# Reshaping a minibinder against 2-aminomuconate deaminase

The target, 2-aminomuconate deaminase from Burkholderiaceae: MDTSDALPAGGHYNKWRVVGDLMFFAGQVPRDDDRKILGETLEEQTVATIRNVQKVLQSAGCDLKDLVQIRAYLADPSDFSRFNSVYAEVMGEIRPPRTMISCQLNGVLVEIDGVAAKPSV

The starting 75-residue minibinder: SRTLTEEQFDRLEALFERHAPGQVERLARIRRRMRAAGSPELISGLYALAVFVAANALADDPEASRALRRLLEEN

Predicted starting complex, target first:
Amino acid sequence: MDTSDALPAGGHYNKWRVVGDLMFFAGQVPRDDDRKILGETLEEQTVATIRNVQKVLQSAGCDLKDLVQIRAYLADPSDFSRFNSVYAEVMGEIRPPRTMISCQLNGVLVEIDGVAAKPSV
Amino acid sequence: SRTLTEEQFDRLEALFERHAPGQVERLARIRRRMRAAGSPELISGLYALAVFVAANALADDPEASRALRRLLEEN
Repeated sequence: MDTSDALPAGGHYNKWRVVGDLMFFAGQVPRDDDRKILGETLEEQTVATIRNVQKVLQSAGCDLKDLVQIRAYLADPSDFSRFNSVYAEVMGEIRPPRTMISCQLNGVLVEIDGVAAKPSV
Repeated sequence: SRTLTEEQFDRLEALFERHAPGQVERLARIRRRMRAAGSPELISGLYALAVFVAANALADDPEASRALRRLLEEN
């Protein structure tokens, strides 16, 4: 079992786990180490969330370019267009398959989980 | 709130031209979007985007990373 130096887990779960070549990471939210929300707007929280995704990936020797799937959860479906605009700029040429839904979140506007493929030696 | 002045953007673009020339147009696109933004909230989000892009583009050069940090501390 691996404990990451990224954002501390908020409950009884690992922040990430490897099975074979695949690294699975728990949902990332726009919060700091003290669980305080990072950013007020959807755009700020999207950037903060993707930064937290990058941190958890890096703790396992991966990075955003290694993503093979993500799921994005938005508190408000009216935010989908704004989310897509900022997400595209943050990710640039990195385009993992993505599922996006709206659902009630705990005090945040966006959450992201996913899977990465560990890079070859 | 958070933004970058035109002078700060000029300095940031100079850092990109020296250390990350392949990403200069990406930064320029963010700059144009900040100039066109119609609300302080959108500008604040685009600022966060610019910081993220710059931190990643300059990460491999400690001198460039320090220059970025100093620039951001002016806000």

The site was a largely helical patch of the target, with Val47 and Val90 lying among charged side chains. In the starting design, binder helix 2 faced the target's Glu89, while helix 3 ran from the target's Thr41 to its Gln54.

All structures and effects here came from a model's predictions, and none was confirmed by experiment. Each mutant was made from the incumbent, the best design so far, and compared with it. Swaps always refer to the binder.

## Along helix 3

L42K/F52D put charges in place of binder Leu42, which lay against the target's Glu43, and Phe52, which covered the target's Val47, Arg51, Gln54 and Val90. The calculation disfavored this mutant. It had no reliable binding pose. A short carboxylate probably suited the valines poorly, though Lys42 may have shared the blame.

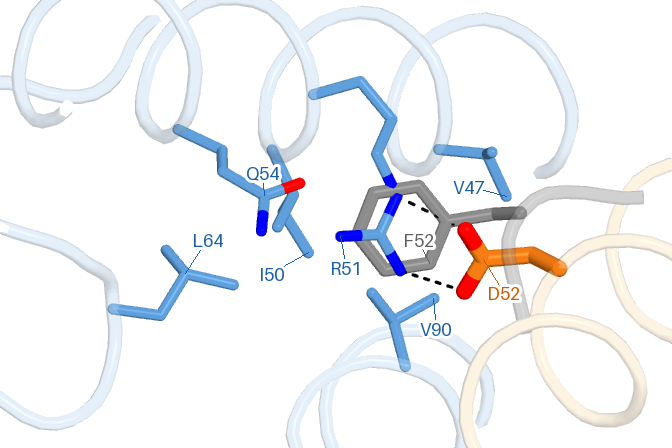
The F52D swap near target Val47, Arg51, Gln54 and Val90, with the old side chain gray, the new one orange and target residues blue, as in all close-ups. Throughout, dashed lines are the polar contacts of just the one model drawn; the text follows the consensus of the predictions, so the two can differ.

E41R/A55E changed binder Glu41, which rested on the target's Thr41, and Ala55, which had no steady partner. The predicted effect was positive, and the mutant became the incumbent. Arg41 kept the threonine contact and formed a salt bridge with the target's Glu40, while Glu55 formed one with the target's Arg51. Matching these charges plausibly outweighed the loss of binder Arg33's bridge to the target's Glu89.

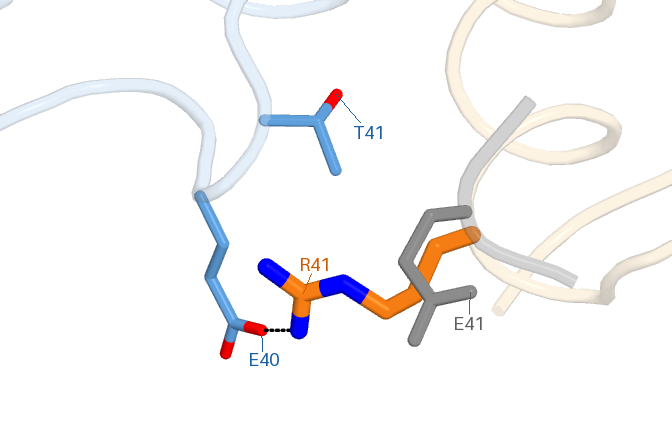
E41R beside target Glu40 and Thr41.

R41N/L42M replaced that arginine, along with the leucine lying on the target's Glu43. It was predicted to be deleterious. Asn41 still touched the target's Thr41 but lacked the bridge to Glu40, and Met42 found no stable contact. Binder Arg33 regained its bridge, but Ser44 lost a hydrogen bond to the target's Glu44 and Phe52 left the target's Leu64. Weaker anchoring of helix 3 was a possible cause.

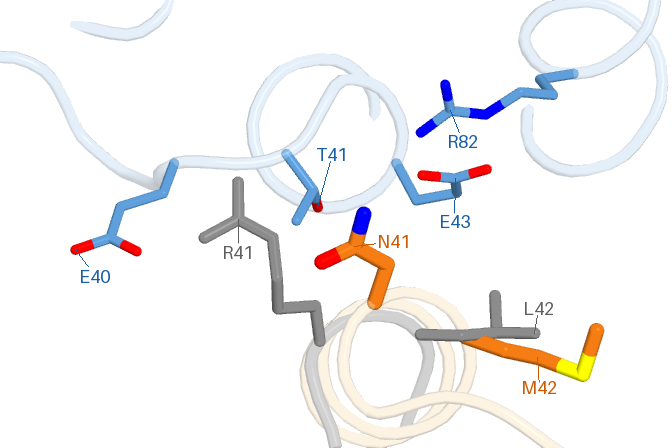
R41N and L42M with target Glu40, Thr41, Glu43 and Arg82.

R26Y/L42M/L49F/E55K altered binder Arg26, hydrogen-bonded to the backbone of the target's Glu89 and Val90, and Leu49, packed against those same residues. It also replaced Leu42 and Glu55, the partners of the target's Glu43 and Arg51. The calculation strongly disfavored it. No dependable pose emerged. Lys55 may have repelled the target's arginine, but the four swaps could not be separated.

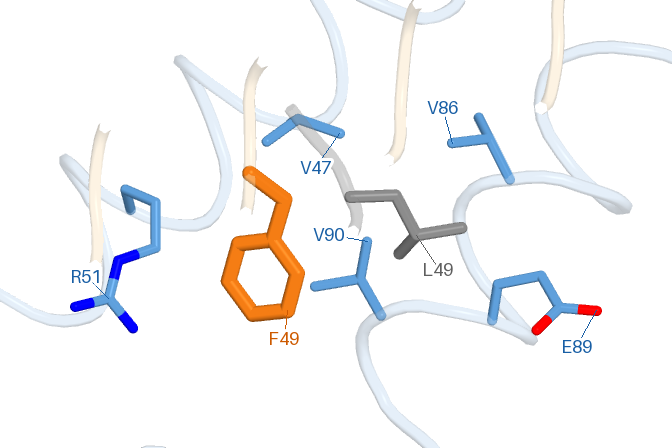
L49F with target Val47, Arg51, Val86, Glu89 and Val90.

A48E/L49I changed binder Ala48, on the target's Val47, and Leu49, on its Glu89 and Val90. The pair was predicted to be beneficial and was carried forward. Glu48 kept the valine contact, and Ile49 added the target's Val86, suggesting that its branched shape fitted well. Binder Arg33 recovered its bridge to the target's Glu89, although Arg41 left the target's Glu40 and approached the like-charged Arg82.

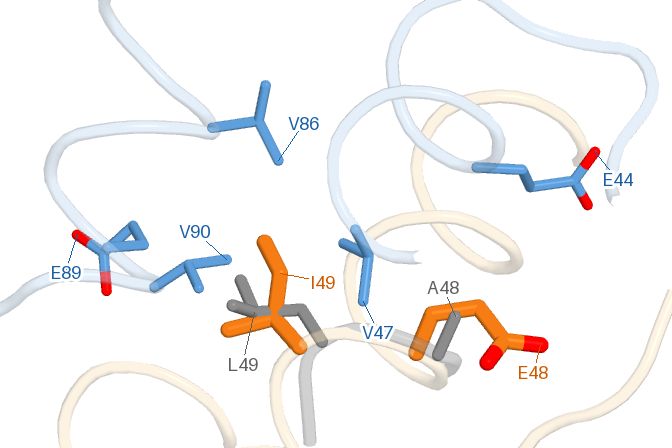
L49I and A48E with target Glu44, Val47, Val86, Glu89 and Val90.

I49Y/F52W/V53R/N56H enlarged four binder side chains. Ile49 and Phe52 had flanked the target's Val90, Val53 had grazed its Glu89, and Asn56 had hydrogen-bonded to its Gln54. The predicted effect was negative. Tyr49 bonded to the backbone of the target's Val90 and Trp52 to its Gln54, but Arg53 and His56 had no steady partners. Despite further new contacts nearby, binder Arg26 lost its backbone hydrogen bonds, so the added bulk may have shifted the fit.

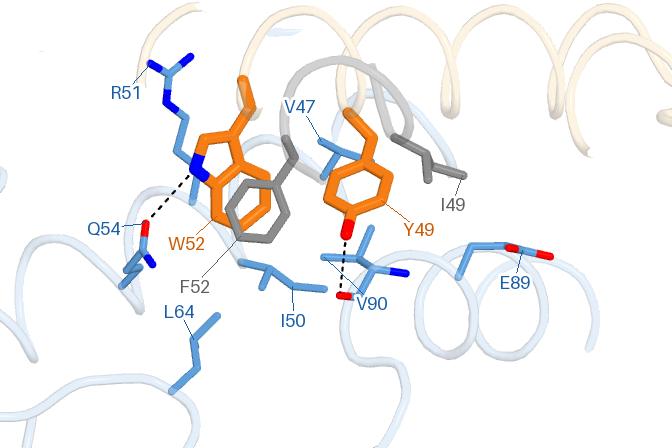
F52W and I49Y with target Val47, Ile50, Arg51, Gln54, Leu64, Glu89 and Val90.

L42A trimmed a binder leucine that by then had no steady target contact. It was predicted to be helpful and became the incumbent. Ala42 made no contact either, but binder Arg41 moved away from the target's Arg82 and rejoined its Glu40. The benefit was probably indirect, with the smaller neighbor letting the arginine settle.

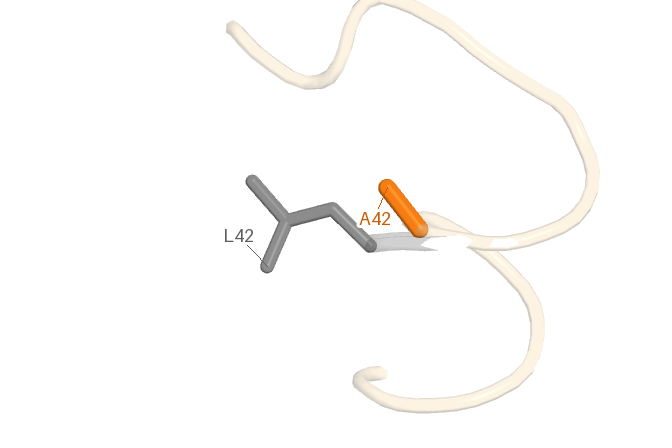
L42A, with no target residue close enough to be drawn.

## Helix 2 and the surroundings of the target's Glu89

I30S/R33Y replaced binder Ile30, which brushed the target's Glu89, and Arg33, which formed a salt bridge with it. The predicted effect was strongly negative. Ser30 still only brushed the glutamate, Tyr33 had no stable contact, and binder Ile49 lost its packing there. The glutamate was likely left less well enclosed.

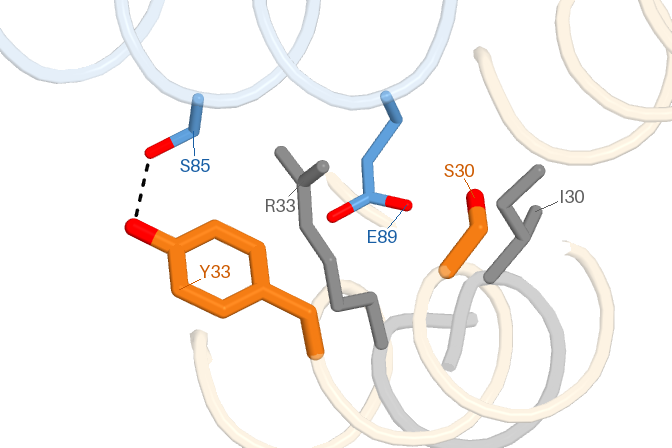
R33Y and I30S near target Ser85 and Glu89, with the old binder laid onto the new pose.

R26Y/R33L exchanged the binder arginine bonded to the target's backbone at Glu89 and Val90, and another that paired with the Glu89 side chain. This mutant was predicted to be very harmful. The model could not place it with confidence. Leucine cannot hydrogen-bond through its side chain, and tyrosine offers only one hydroxyl, so too little polar anchoring may have remained.

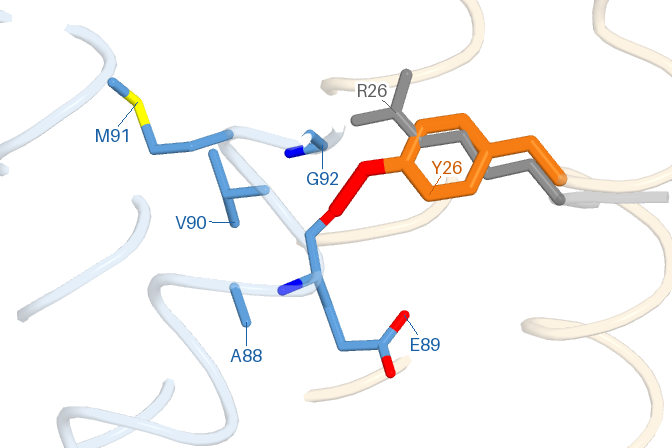
R26Y beside target Ala88, Glu89, Val90, Met91 and Gly92.

R33A/F52I shortened binder Arg33, the partner of the target's Glu89, and Phe52, then touching the target's Ile50, Arg51, Gln54, Leu64 and Val90. It was heavily disfavored by the calculation. Ala33 made no steady contact. Ile52 reached the target's Val47, Arg51 and Val90 but missed Ile50, Gln54 and Leu64, suggesting that a smaller hydrophobic group could not span the ring's surface. Either swap may have contributed.

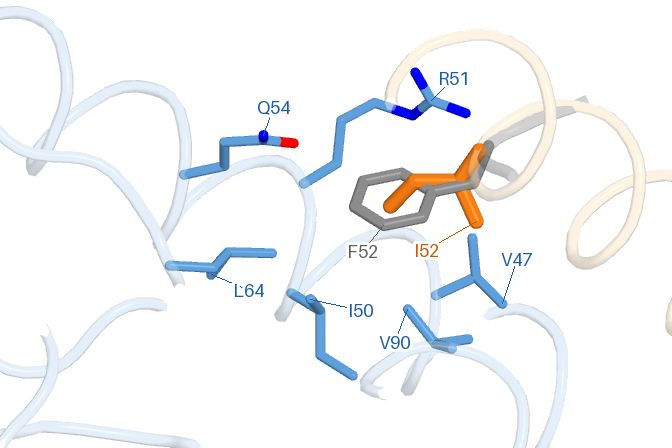
F52I with target Val47, Ile50, Arg51, Gln54, Leu64 and Val90.

R26Y/V53F put rings in place of the binder's backbone-bonding Arg26 and of Val53, at the edge of the target's Glu89. It was predicted to be highly deleterious. Tyr26 packed against and hydrogen-bonded to that glutamate, but the backbone bonds were gone, and Phe53 had no partner. Binder Arg29 and Arg41 lost their salt bridges, and Ile49 left the target's Val90. Every mutant containing Tyr26 fared far worse, which pointed toward a need for arginine, though this swap was never tested alone.

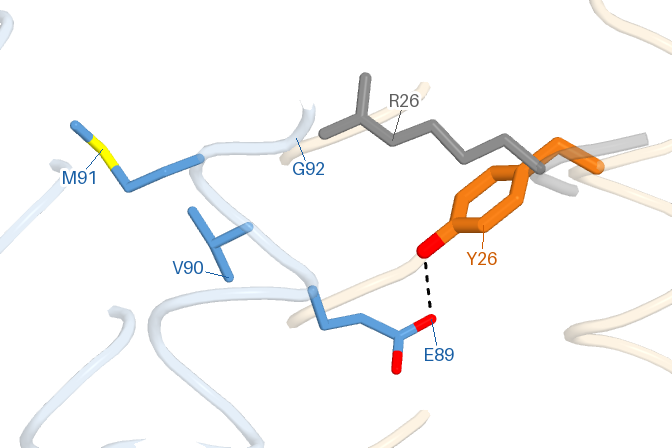
R26Y with target Glu89, Val90, Met91 and Gly92.

R29L/R33H replaced both binder arginines that formed salt bridges with the target's Glu89. The calculation disfavored the pair. His33 made a hydrogen bond to the glutamate, Leu29 had no steady contact, and binder Arg41 lost the target's Glu40. A hydrogen bond probably could not make up for removing both charges.

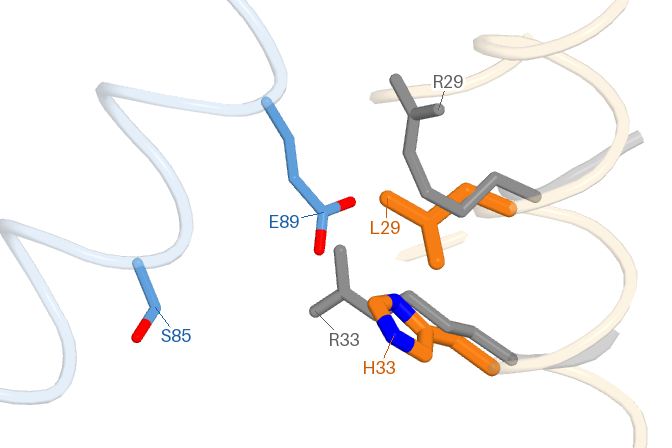
R33H and R29L near target Ser85 and Glu89.

I30Y enlarged the binder isoleucine that lightly touched the target's Glu89. It was predicted to be harmful. Tyr30 gained a hydrogen bond to the glutamate, but binder Arg26 lost its bond to the target's Val90 backbone, and Arg41 its bridge to the target's Glu40. The ring may have disturbed more than it added.

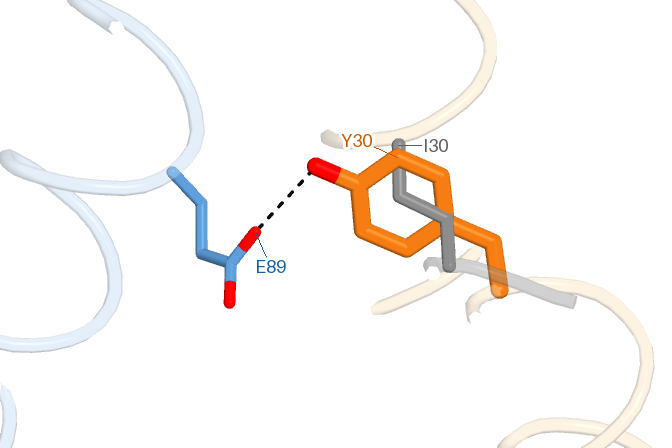
I30Y beside target Glu89.

## The outer positions and the central patch

Q8R changed a glutamine in binder helix 1 with no steady target contact. Its predicted effect was negative and large. Arg8 had no partner either, yet binder Glu48 left the target's Val47 and Phe52 left its Gln54. The contacts did not explain how this swap caused those losses.

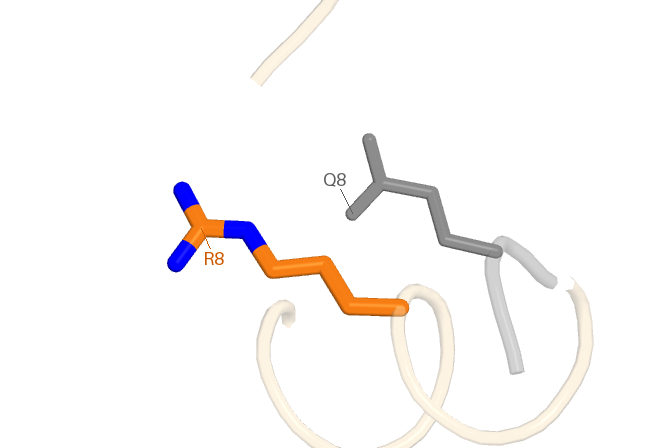
Q8R, with no target residue near enough to be drawn.

R33Q/M34F/S44G/D61S replaced binder Arg33, bridged to the target's Glu89, and Ser44, hydrogen-bonded to the target's Glu44. Met34 and the loop residue Asp61 had no steady partners. The calculation favored this mutant, which became the incumbent. Gln33 hydrogen-bonded to the target's Glu89, Gly44 just grazed its Glu44, and Phe34 and Ser61 made no steady contact. Nothing in these contacts accounted for the gain, but a neutral donor at position 33 seemed sufficient with Arg29 still present.

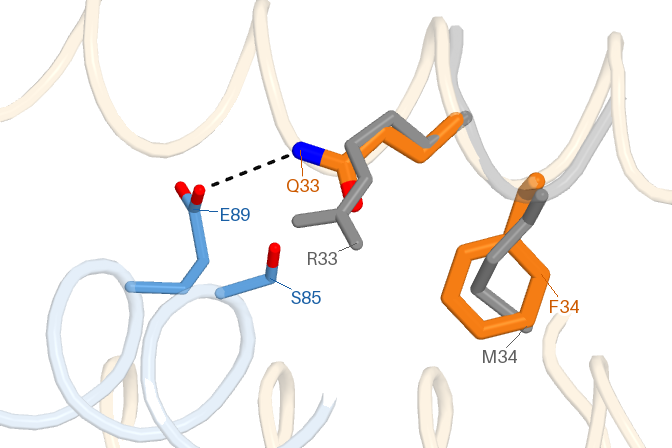
R33Q and M34F with target Ser85 and Glu89.

E48K/E55P removed the binder glutamates that lay on the target's Val47 and paired with its Arg51. The mutant was predicted to be severely deleterious. It yielded no trustworthy pose. Lysine may have brought an unwelcome positive charge near the target's arginine, while proline could form no salt bridge and may have distorted helix 3.

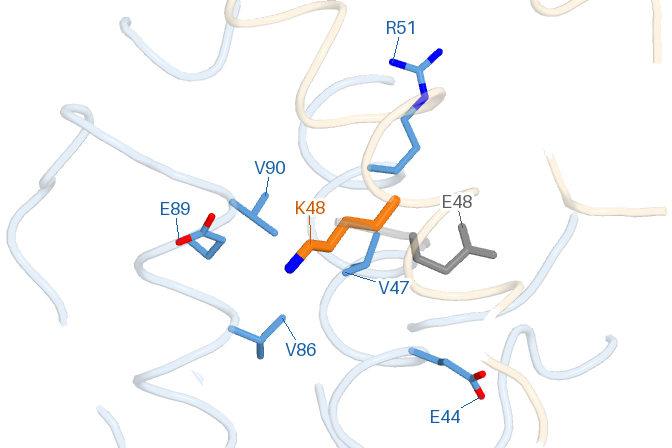
E48K with target Glu44, Val47, Arg51, Val86, Glu89 and Val90.

Q33K/F52E changed binder Gln33, hydrogen-bonded to the target's Glu89, and Phe52, which spanned the target's Val47, Ile50, Arg51, Gln54, Leu64 and Val90. The calculation strongly disfavored it. Its placement on the target was uncertain. Lysine could in principle pair with the glutamate, so a carboxylate on the largely nonpolar patch was the likelier cause, as with Asp52.

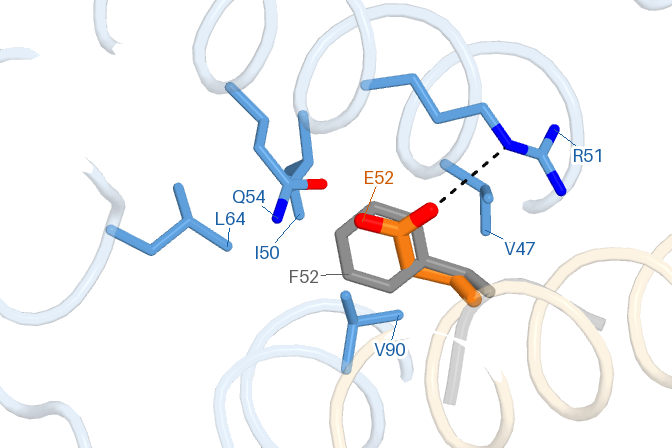
F52E with target Val47, Ile50, Arg51, Gln54, Leu64 and Val90.

R29K/G44F/V51F/L68F altered binder Arg29, bridged to the target's Glu89, and Gly44 and Val51, which skimmed the target's Glu44 and Arg51. Leu68, in helix 4, had no steady target contact. The predicted effect was markedly negative. Lys29 kept the bridge and Phe51 packed against the target's Arg51, while Phe44 and Phe68 found no partners. These contacts left the decline unexplained, though three added rings may have strained the binder's own packing.

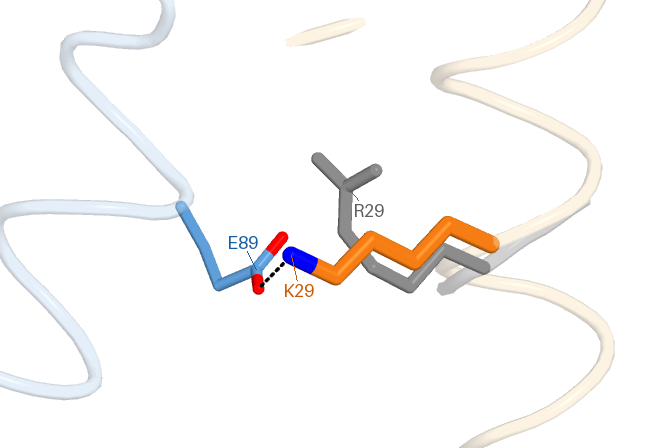
R29K beside target Glu89.

## What the target wants

The best design carried R33Q/M34F/E41R/L42A/S44G/A48E/L49I/A55E/D61S. The calculation favored it greatly over the start and modelled its interface with confidence.

The final sequence: SRTLTEEQFDRLEALFERHAPGQVERLARIRRQFRAAGSPRAIGGLYEIAVFVAENALADSPEASRALRRLLEEN

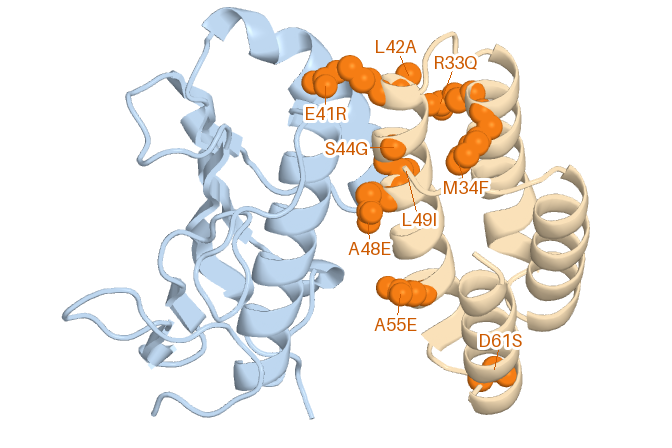
The final complex, with the target pale blue, the binder pale orange and side chains that differ from the start as orange spheres.

The predictions favored a hydrophobic center. Binder Phe52 covered the target's Val47, Ile50, Arg51, Gln54, Leu64 and Val90, and Ile49 fitted against its Val86, Glu89 and Val90. Mutants with an acid, isoleucine or tryptophan at 52, or a ring at 49, all fared worse, always alongside other swaps.

Around the target's Glu89, the favored binder offered Arg26 to the backbone, Arg29 for a salt bridge, Ile30 for packing and Gln33 for a hydrogen bond. Along helix 3, Glu55 and Asn56 met the target's Arg51 and Gln54, and Glu48 lay on its Val47. Binder Arg41 rested on the target's Thr41, with a small residue preferred beside it at 42, although its bridge to the target's Glu40 came and went.

The predictions argued against charge on the central patch, against removing the polar anchors around the target's Glu89 and Arg51, and against bulky additions that gained a new hydrogen bond at the cost of existing ones.